Scientist: The surface our minibinder covers on pyridoxamine 5'-phosphate oxidase from Sharpea includes a helix near the N terminus, several strands and a stretch near the C terminus.

The target is: MEWMAAEVTNLEGLFEIFKVCDTLHLAINNGQYPYVVPLSYGVECVDDHIVLYFHGTSEGMKDELLKKNPHVTCSVDIVYEYNERPGENISCSYASAIGEGEVCRLDRQDYEYAMDLIQTHYGFEGLYYDEAMLESMIFYKIVLNNVSGRTHIKKPEEVML

The starting binder is: MTIQAKVRVAERIVEENPGAELSKPAKAALEKGDNKMVKLLYPQFWQEFGDLVKKLEEEEAKR

Co-folded model of the target and the binder:
Amino acid sequence: MEWMAAEVTNLEGLFEIFKVCDTLHLAINNGQYPYVVPLSYGVECVDDHIVLYFHGTSEGMKDELLKKNPHVTCSVDIVYEYNERPGENISCSYASAIGEGEVCRLDRQDYEYAMDLIQTHYGFEGLYYDEAMLESMIFYKIVLNNVSGRTHIKKPEEVML
Amino acid sequence: MTIQAKVRVAERIVEENPGAELSKPAKAALEKGDNKMVKLLYPQFWQEFGDLVKKLEEEEAKR
Repeated sequence: MEWMAAEVTNLEGLFEIFKVCDTLHLAINNGQYPYVVPLSYGVECVDDHIVLYFHGTSEGMKDELLKKNPHVTCSVDIVYEYNERPGENISCSYASAIGEGEVCRLDRQDYEYAMDLIQTHYGFEGLYYDEAMLESMIFYKIVLNNVSGRTHIKKPEEVML
Repeated sequence: MTIQAKVRVAERIVEENPGAELSKPAKAALEKGDNKMVKLLYPQFWQEFGDLVKKLEEEEAKR
């Protein structure tokens, strides 16, 4: 057994998964087929919940669908590396998390806070934005529920003496 | 928290739990200076050693 797999259910551990990932996959109800969109996001842990932030425009398909049904599933993942499993097939070292929530459109007073969290997530601070830029956007948040996570890590090979 | 602070936390966890299954990949990552792997292991540090991680991170925040 060269691999360690673990469920992550601890709130802080789940928060670490969201902090290390880079793309939020938002699954939105669309009736016939689910609508899935990749997004940049910001994340914080507040009042014992993981909270996600993202933005879009009023002309986007996700805004129309979210007005009809704000309940979504979210997933994030990151792959460290792919490896052959001796005598089996390919596998990878990764972390992932899945959560559920309702998407809320933010009021204008919260736009700078959300934008700053998104920038911080990708390692930026103080990137310029002005009132016209912010007003062309719609910002959203999701308070996550039923969050679960998983890690899959390749174990080091032992050195025989 | 900076990656260097997380590295120091990981070092302490391994020192205090040398027989733990998690300590094997953690030690290997630390010896190689593999900060990406340290970040990948950090959710498991919280899951298995959450009280210790909390304590050590509070100590790091005071530095």

How do they meet?

Colleague: Binder helix 3 lies against the target's helix around E16 and its strands at V8, Y80 and I153. Binder helix 2 meets target M4, K155 and P156. These structures and all the effects we discuss come from computation, not experiment.

Scientist: The first round changes P to M at position 43, in helix 3. What happens?

Colleague: Predicted binding is about the same, so the starting design remains the current lead. Proline rests on target V8, G13, E16 and I17. Methionine trades the first two for V20, A95 and T151, and the gains may simply offset the losses.

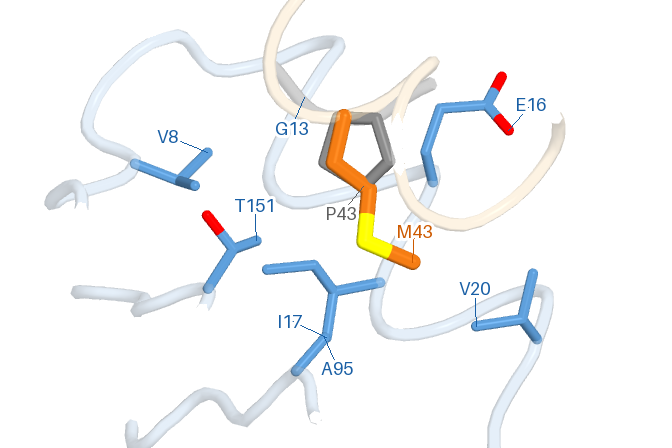
P to M at position 43 near target V8, G13, E16, I17 and V20, with the old side chain gray, the new one orange and target residues blue. The close-ups each come from a single predicted structure, whose polar contacts are dashed; the text goes by what most predictions agree on, which may be fewer bonds.

Scientist: What about K to Q at position 39, a turn earlier?

Colleague: That is a predicted gain, and it becomes the current lead. Both side chains only graze target V20, so the contacts don't explain it.

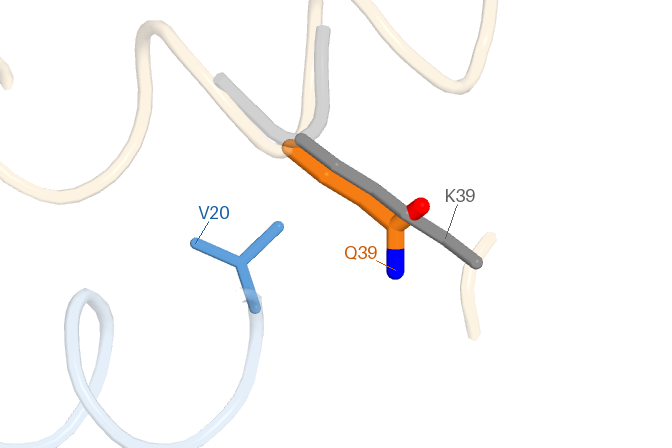
K to Q at position 39 beside target V20.

Scientist: And L to R at position 40 with L to I at position 41, mid-helix?

Colleague: This is expected to be a weaker binder and is dropped. Binder L40 covers target Y80, S93, Y94, A95 and I153, while arginine keeps only Y80, which binder D34, K36 and M37 now lose. Position 41 still meets target I153. A charge probably suits this largely nonpolar patch poorly, though the edits aren't separated.

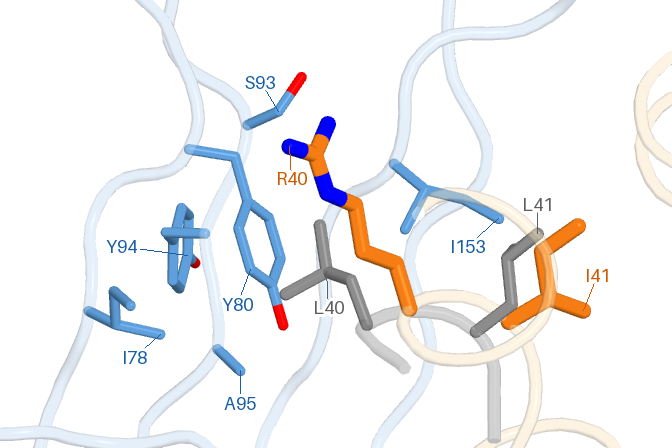
L to R at position 40 and L to I at position 41, with target Y80, A95 and I153.

Scientist: Next is K to M at position 36, early in helix 3.

Colleague: It is computed to be favorable and joins the current lead. Lysine touches target Y80, and methionine reaches I78 as well. Binder D34 also settles against Y80, although binder L40 loses target Y94 and A95. An uncharged, flexible chain plausibly fits better between an isoleucine and an aromatic ring.

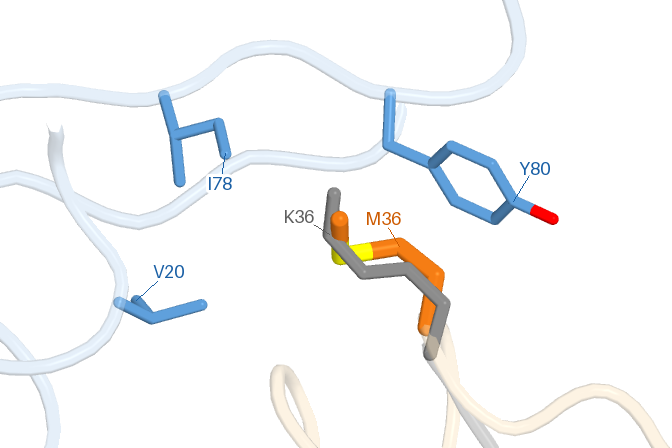
K to M at position 36 with target V20, I78 and Y80.

Scientist: Nearby, how do M to W at position 37 and L to V at position 40 fare?

Colleague: They bring a large predicted loss. Binder M37 and L40 both lie against target Y80 and I153, but the variant cannot be placed reliably. A bulky ring and a shorter, branched side chain could each spoil that fit.

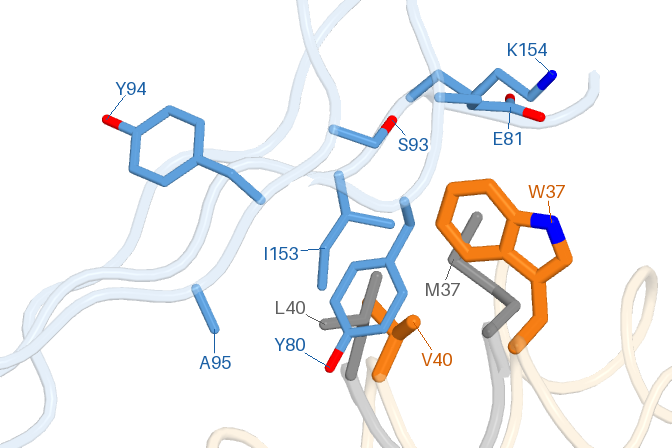
M to W at position 37 and L to V at position 40, with target Y80, S93 and I153.

Scientist: In helix 2, what about E to N at position 21 and L to I at position 22?

Colleague: The pair is computed to be strongly unfavorable. Binder E21 forms a salt bridge with target K155, whereas neutral asparagine rests on target M4. Position 22 touches M4 either way. Losing the charge pair is a plausible cause, but helix 3 contacts shift too, and isoleucine may contribute.

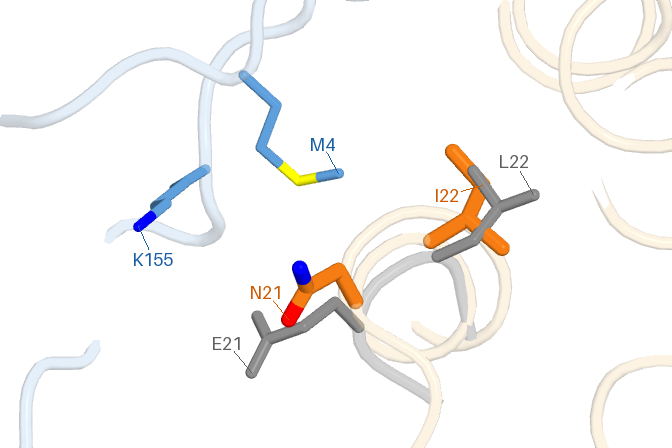
E to N at position 21 and L to I at position 22, with target M4 and K155.

Scientist: Suppose helix 3 takes M to K at position 36, Q to D at position 39 and L to M at position 41.

Colleague: That is expected to be a weaker binder. Lysine gives up target I78, aspartate only brushes V20 where glutamine now sits against it, and methionine keeps I153. Undoing the helpful edit at position 36 probably accounts for some of the loss.

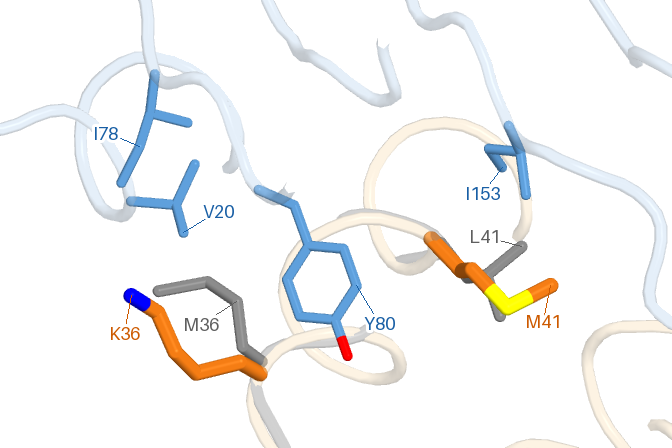
M to K at position 36 and L to M at position 41, with target V20, I78, Y80 and I153.

Scientist: What does P to S at position 25, in helix 2, do?

Colleague: It gives a predicted loss. Proline nestles against target M4 and P156, while serine hardly reaches them. A small polar side chain seems a poor partner for these nonpolar residues.

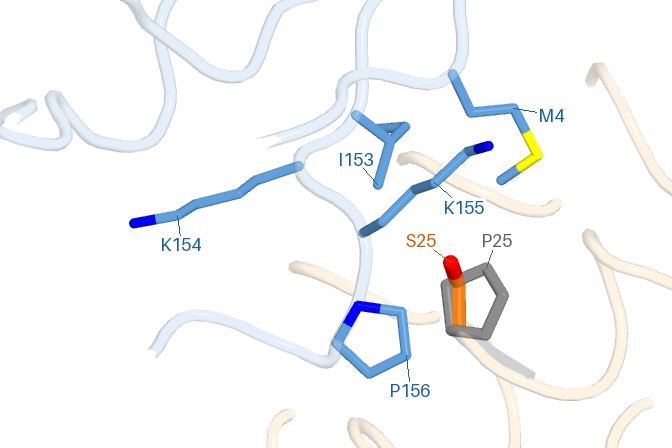
P to S at position 25 with target M4, K155 and P156.

Scientist: And M to Q at position 37 with Q to R at position 47, at opposite ends of helix 3?

Colleague: A much weaker binder is expected. Position 37 exchanges its packing against target Y80 and I153 for a hydrogen bond to S93. Binder Q47 touches target V8 and hydrogen-bonds to T9 and the backbone of T9 and N10, while arginine moves to A6 and the E7 backbone. Either rearrangement could be costly.

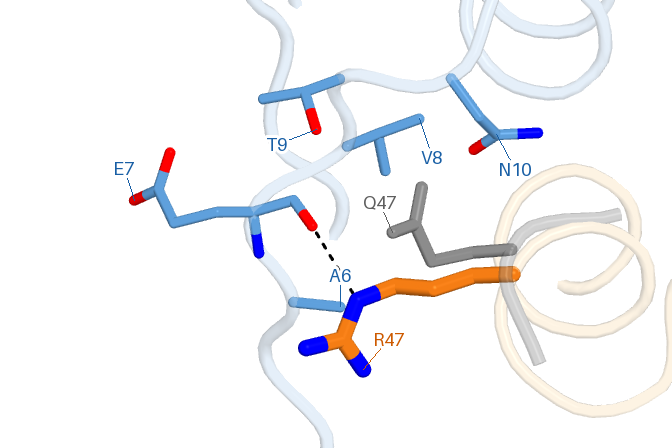
Q to R at position 47 with target A6 through N10.

Scientist: This round makes three helix 2 edits: E to F at position 21, L to A at position 22 and P to T at position 25.

Colleague: Together they give a large predicted loss. Phenylalanine touches target M4 and K155 but cannot form the salt bridge. Alanine loses M4, and threonine meets I153 instead of M4 and P156. With all three sites altered, none can be singled out.

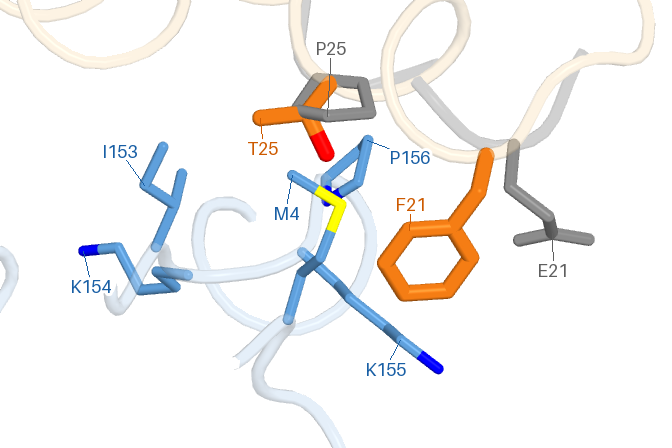
E to F at position 21 and P to T at position 25, with target M4, I153, K155 and P156.

Scientist: How about D to F at position 34, in the loop before helix 3, with Q to G at position 47?

Colleague: That is computed to be very unfavorable, with no dependable binding arrangement. Phenylalanine cannot reproduce binder D34's hydrogen bond to target Y80, and glycine has no side chain to reach target T9 and N10. Either loss may matter, as may glycine's tendency to loosen helices.

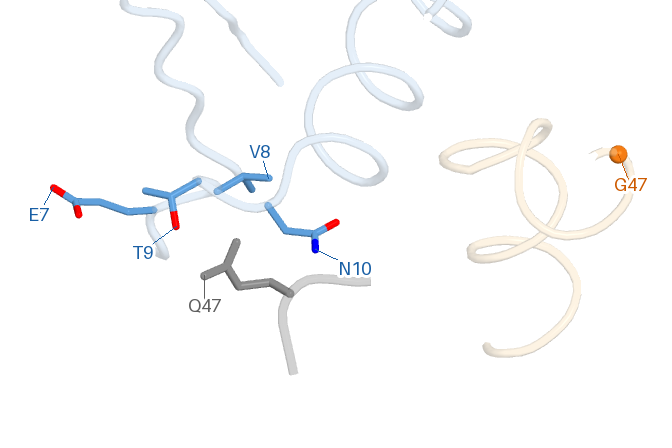
Q to G at position 47, laid onto the earlier design's pose, with target E7 through N10.

Scientist: And P to E at position 25, alone?

Colleague: The predicted loss is large. Glutamate keeps target M4 and P156 and adds K155, so lost contacts don't explain it. No salt bridge appears, and an unpaired charge against nonpolar groups may be the cost.

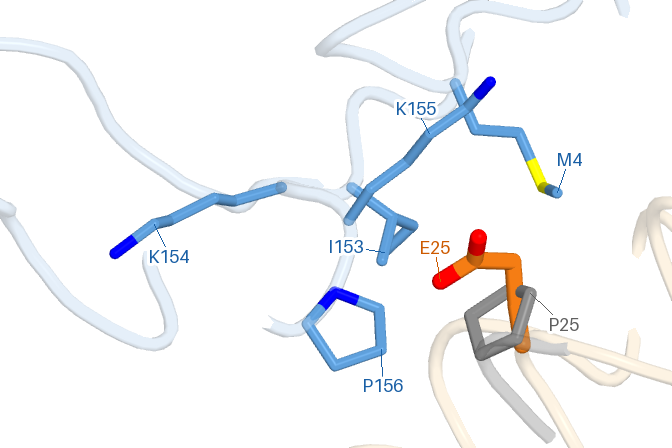
P to E at position 25 with target M4, K155 and P156.

Scientist: What about P to L at position 25 with A to V at position 28, a turn along?

Colleague: This is expected to be a stronger binder, and it replaces the current lead, which dates from round four. Leucine keeps target M4 and trades P156 for V159. Valine retains alanine's contact with P156 and adds E158, while binder K24 also reaches V159. Larger nonpolar side chains seem to cover the target's C-terminal stretch better, though neither edit is tested alone.

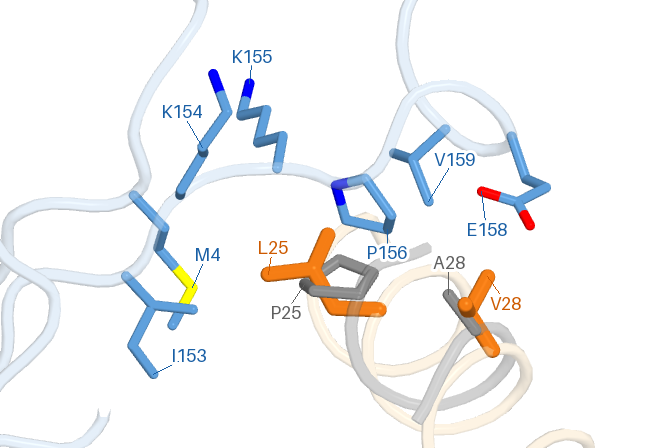
P to L at position 25 and A to V at position 28, with target M4, P156, E158 and V159.

Scientist: Now take I to L at position 3 in helix 1, Q to K at position 39, and G to P at position 50 in helix 4.

Colleague: The set is computed to be neutral, so the current lead stays. Position 3 has no lasting target contact, position 39 meets target V20 either way, and proline just skims target N10 where glycine has no regular partner.

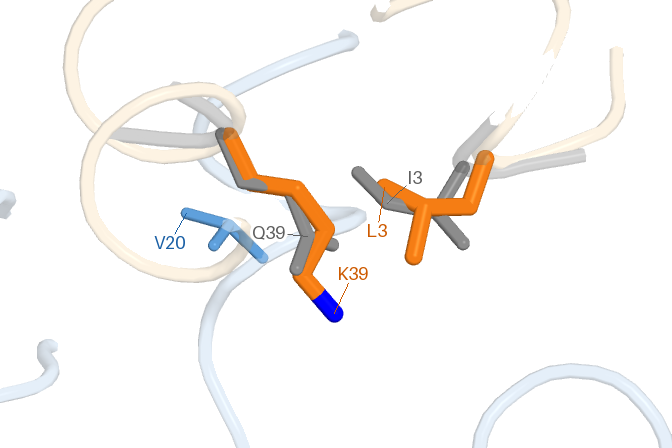
Q to K at position 39 and I to L at position 3, with target V20.

Scientist: What follows from W to D at position 46, late in helix 3?

Colleague: A large predicted loss, and the binder's placement becomes uncertain. Tryptophan lies over target E12 and G13, where glycine leaves room for a broad ring. Aspartate probably fails to cover that surface and may be repelled by target E12 and E16.

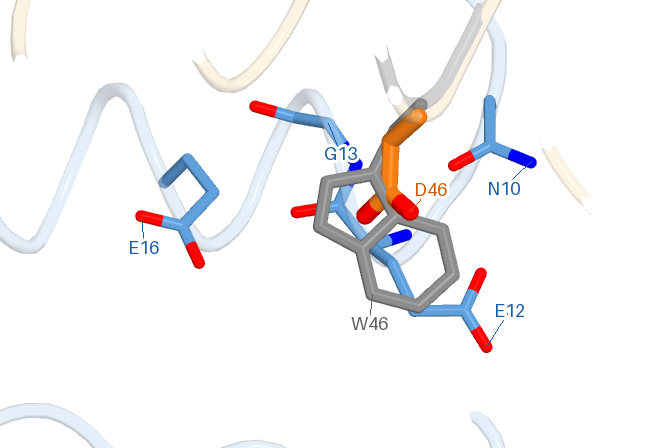
W to D at position 46, laid onto the earlier design's pose, with target N10, E12, G13 and E16.

Scientist: And Q to K at position 39, F to M at position 45 and G to P at position 50?

Colleague: That is a predicted gain, and all three enter the current lead. Lysine keeps target V20, proline grazes N10, and position 45, in helix 3, makes no steady target contact before or after. Elsewhere, binder L25 gains target I153, and binder Q44 gains A6 but loses hydrogen bonds. The neutral round fourteen shares two of these edits, which hints at an indirect effect of M45, but it also differs at position 3.

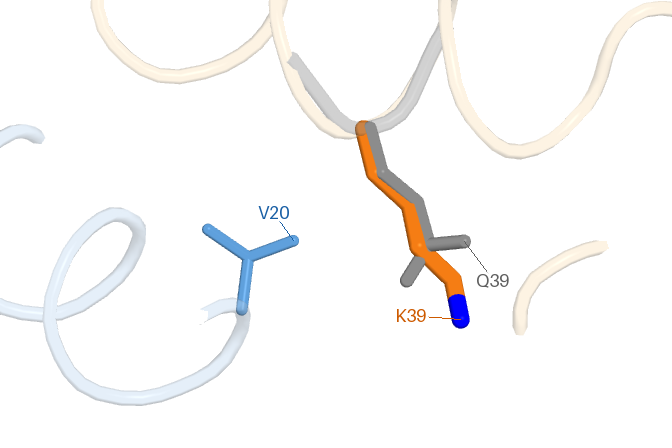
Q to K at position 39 beside target V20.

Scientist: What about E to S at position 21, M to P at position 36 and L to A at position 40?

Colleague: They are computed to be highly unfavorable and are not kept. No trustworthy complex emerges. The edits remove the side chains that pair with target K155 and cover V20, I78, Y80 and I153, and proline may also distort helix 3. Their separate effects are unknown.

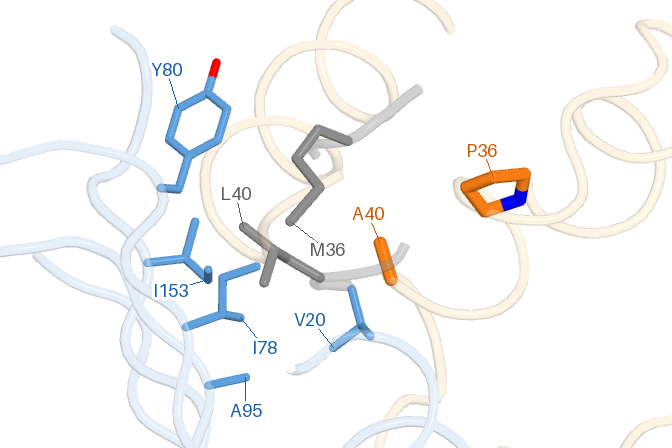
M to P at position 36 and L to A at position 40, laid onto the earlier design's pose, with target V20, I78, Y80 and I153.

Scientist: Which design comes out best overall?

Colleague: The one from round sixteen, expected to be a much stronger binder than the start. It carries L25, V28, M36, M45 and P50, with position 39 back to lysine.

Its sequence is: MTIQAKVRVAERIVEENPGAELSKLAKVALEKGDNMMVKLLYPQMWQEFPDLVKKLEEEEAKR

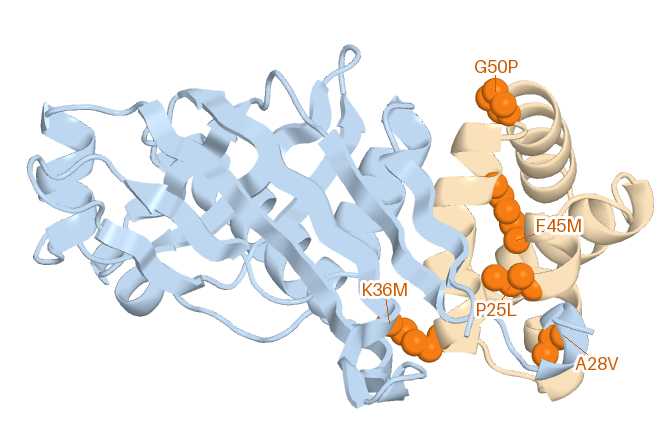
The final complex, with the target pale blue, the binder pale orange and side chains that differ from the start as orange spheres.

Scientist: So what does this target want from a binder?

Colleague: The predictions favor nonpolar side chains at binder positions 36, 37 and 40, here two methionines and a leucine, over target I78, Y80 and I153. They also favor leucine and valine together at positions 25 and 28, facing target M4 and the C-terminal stretch, and a broad ring at position 46 over target G13. Around these, the best design keeps binder E21 paired with target K155, and binder D34 and Q47 hydrogen-bonded to target Y80 and the T9 loop, though that evidence comes from combined edits. The predictions argue against removing those polar partners, shortening or charging position 40, putting a small polar residue at 25, or placing an acid at 25 or 46.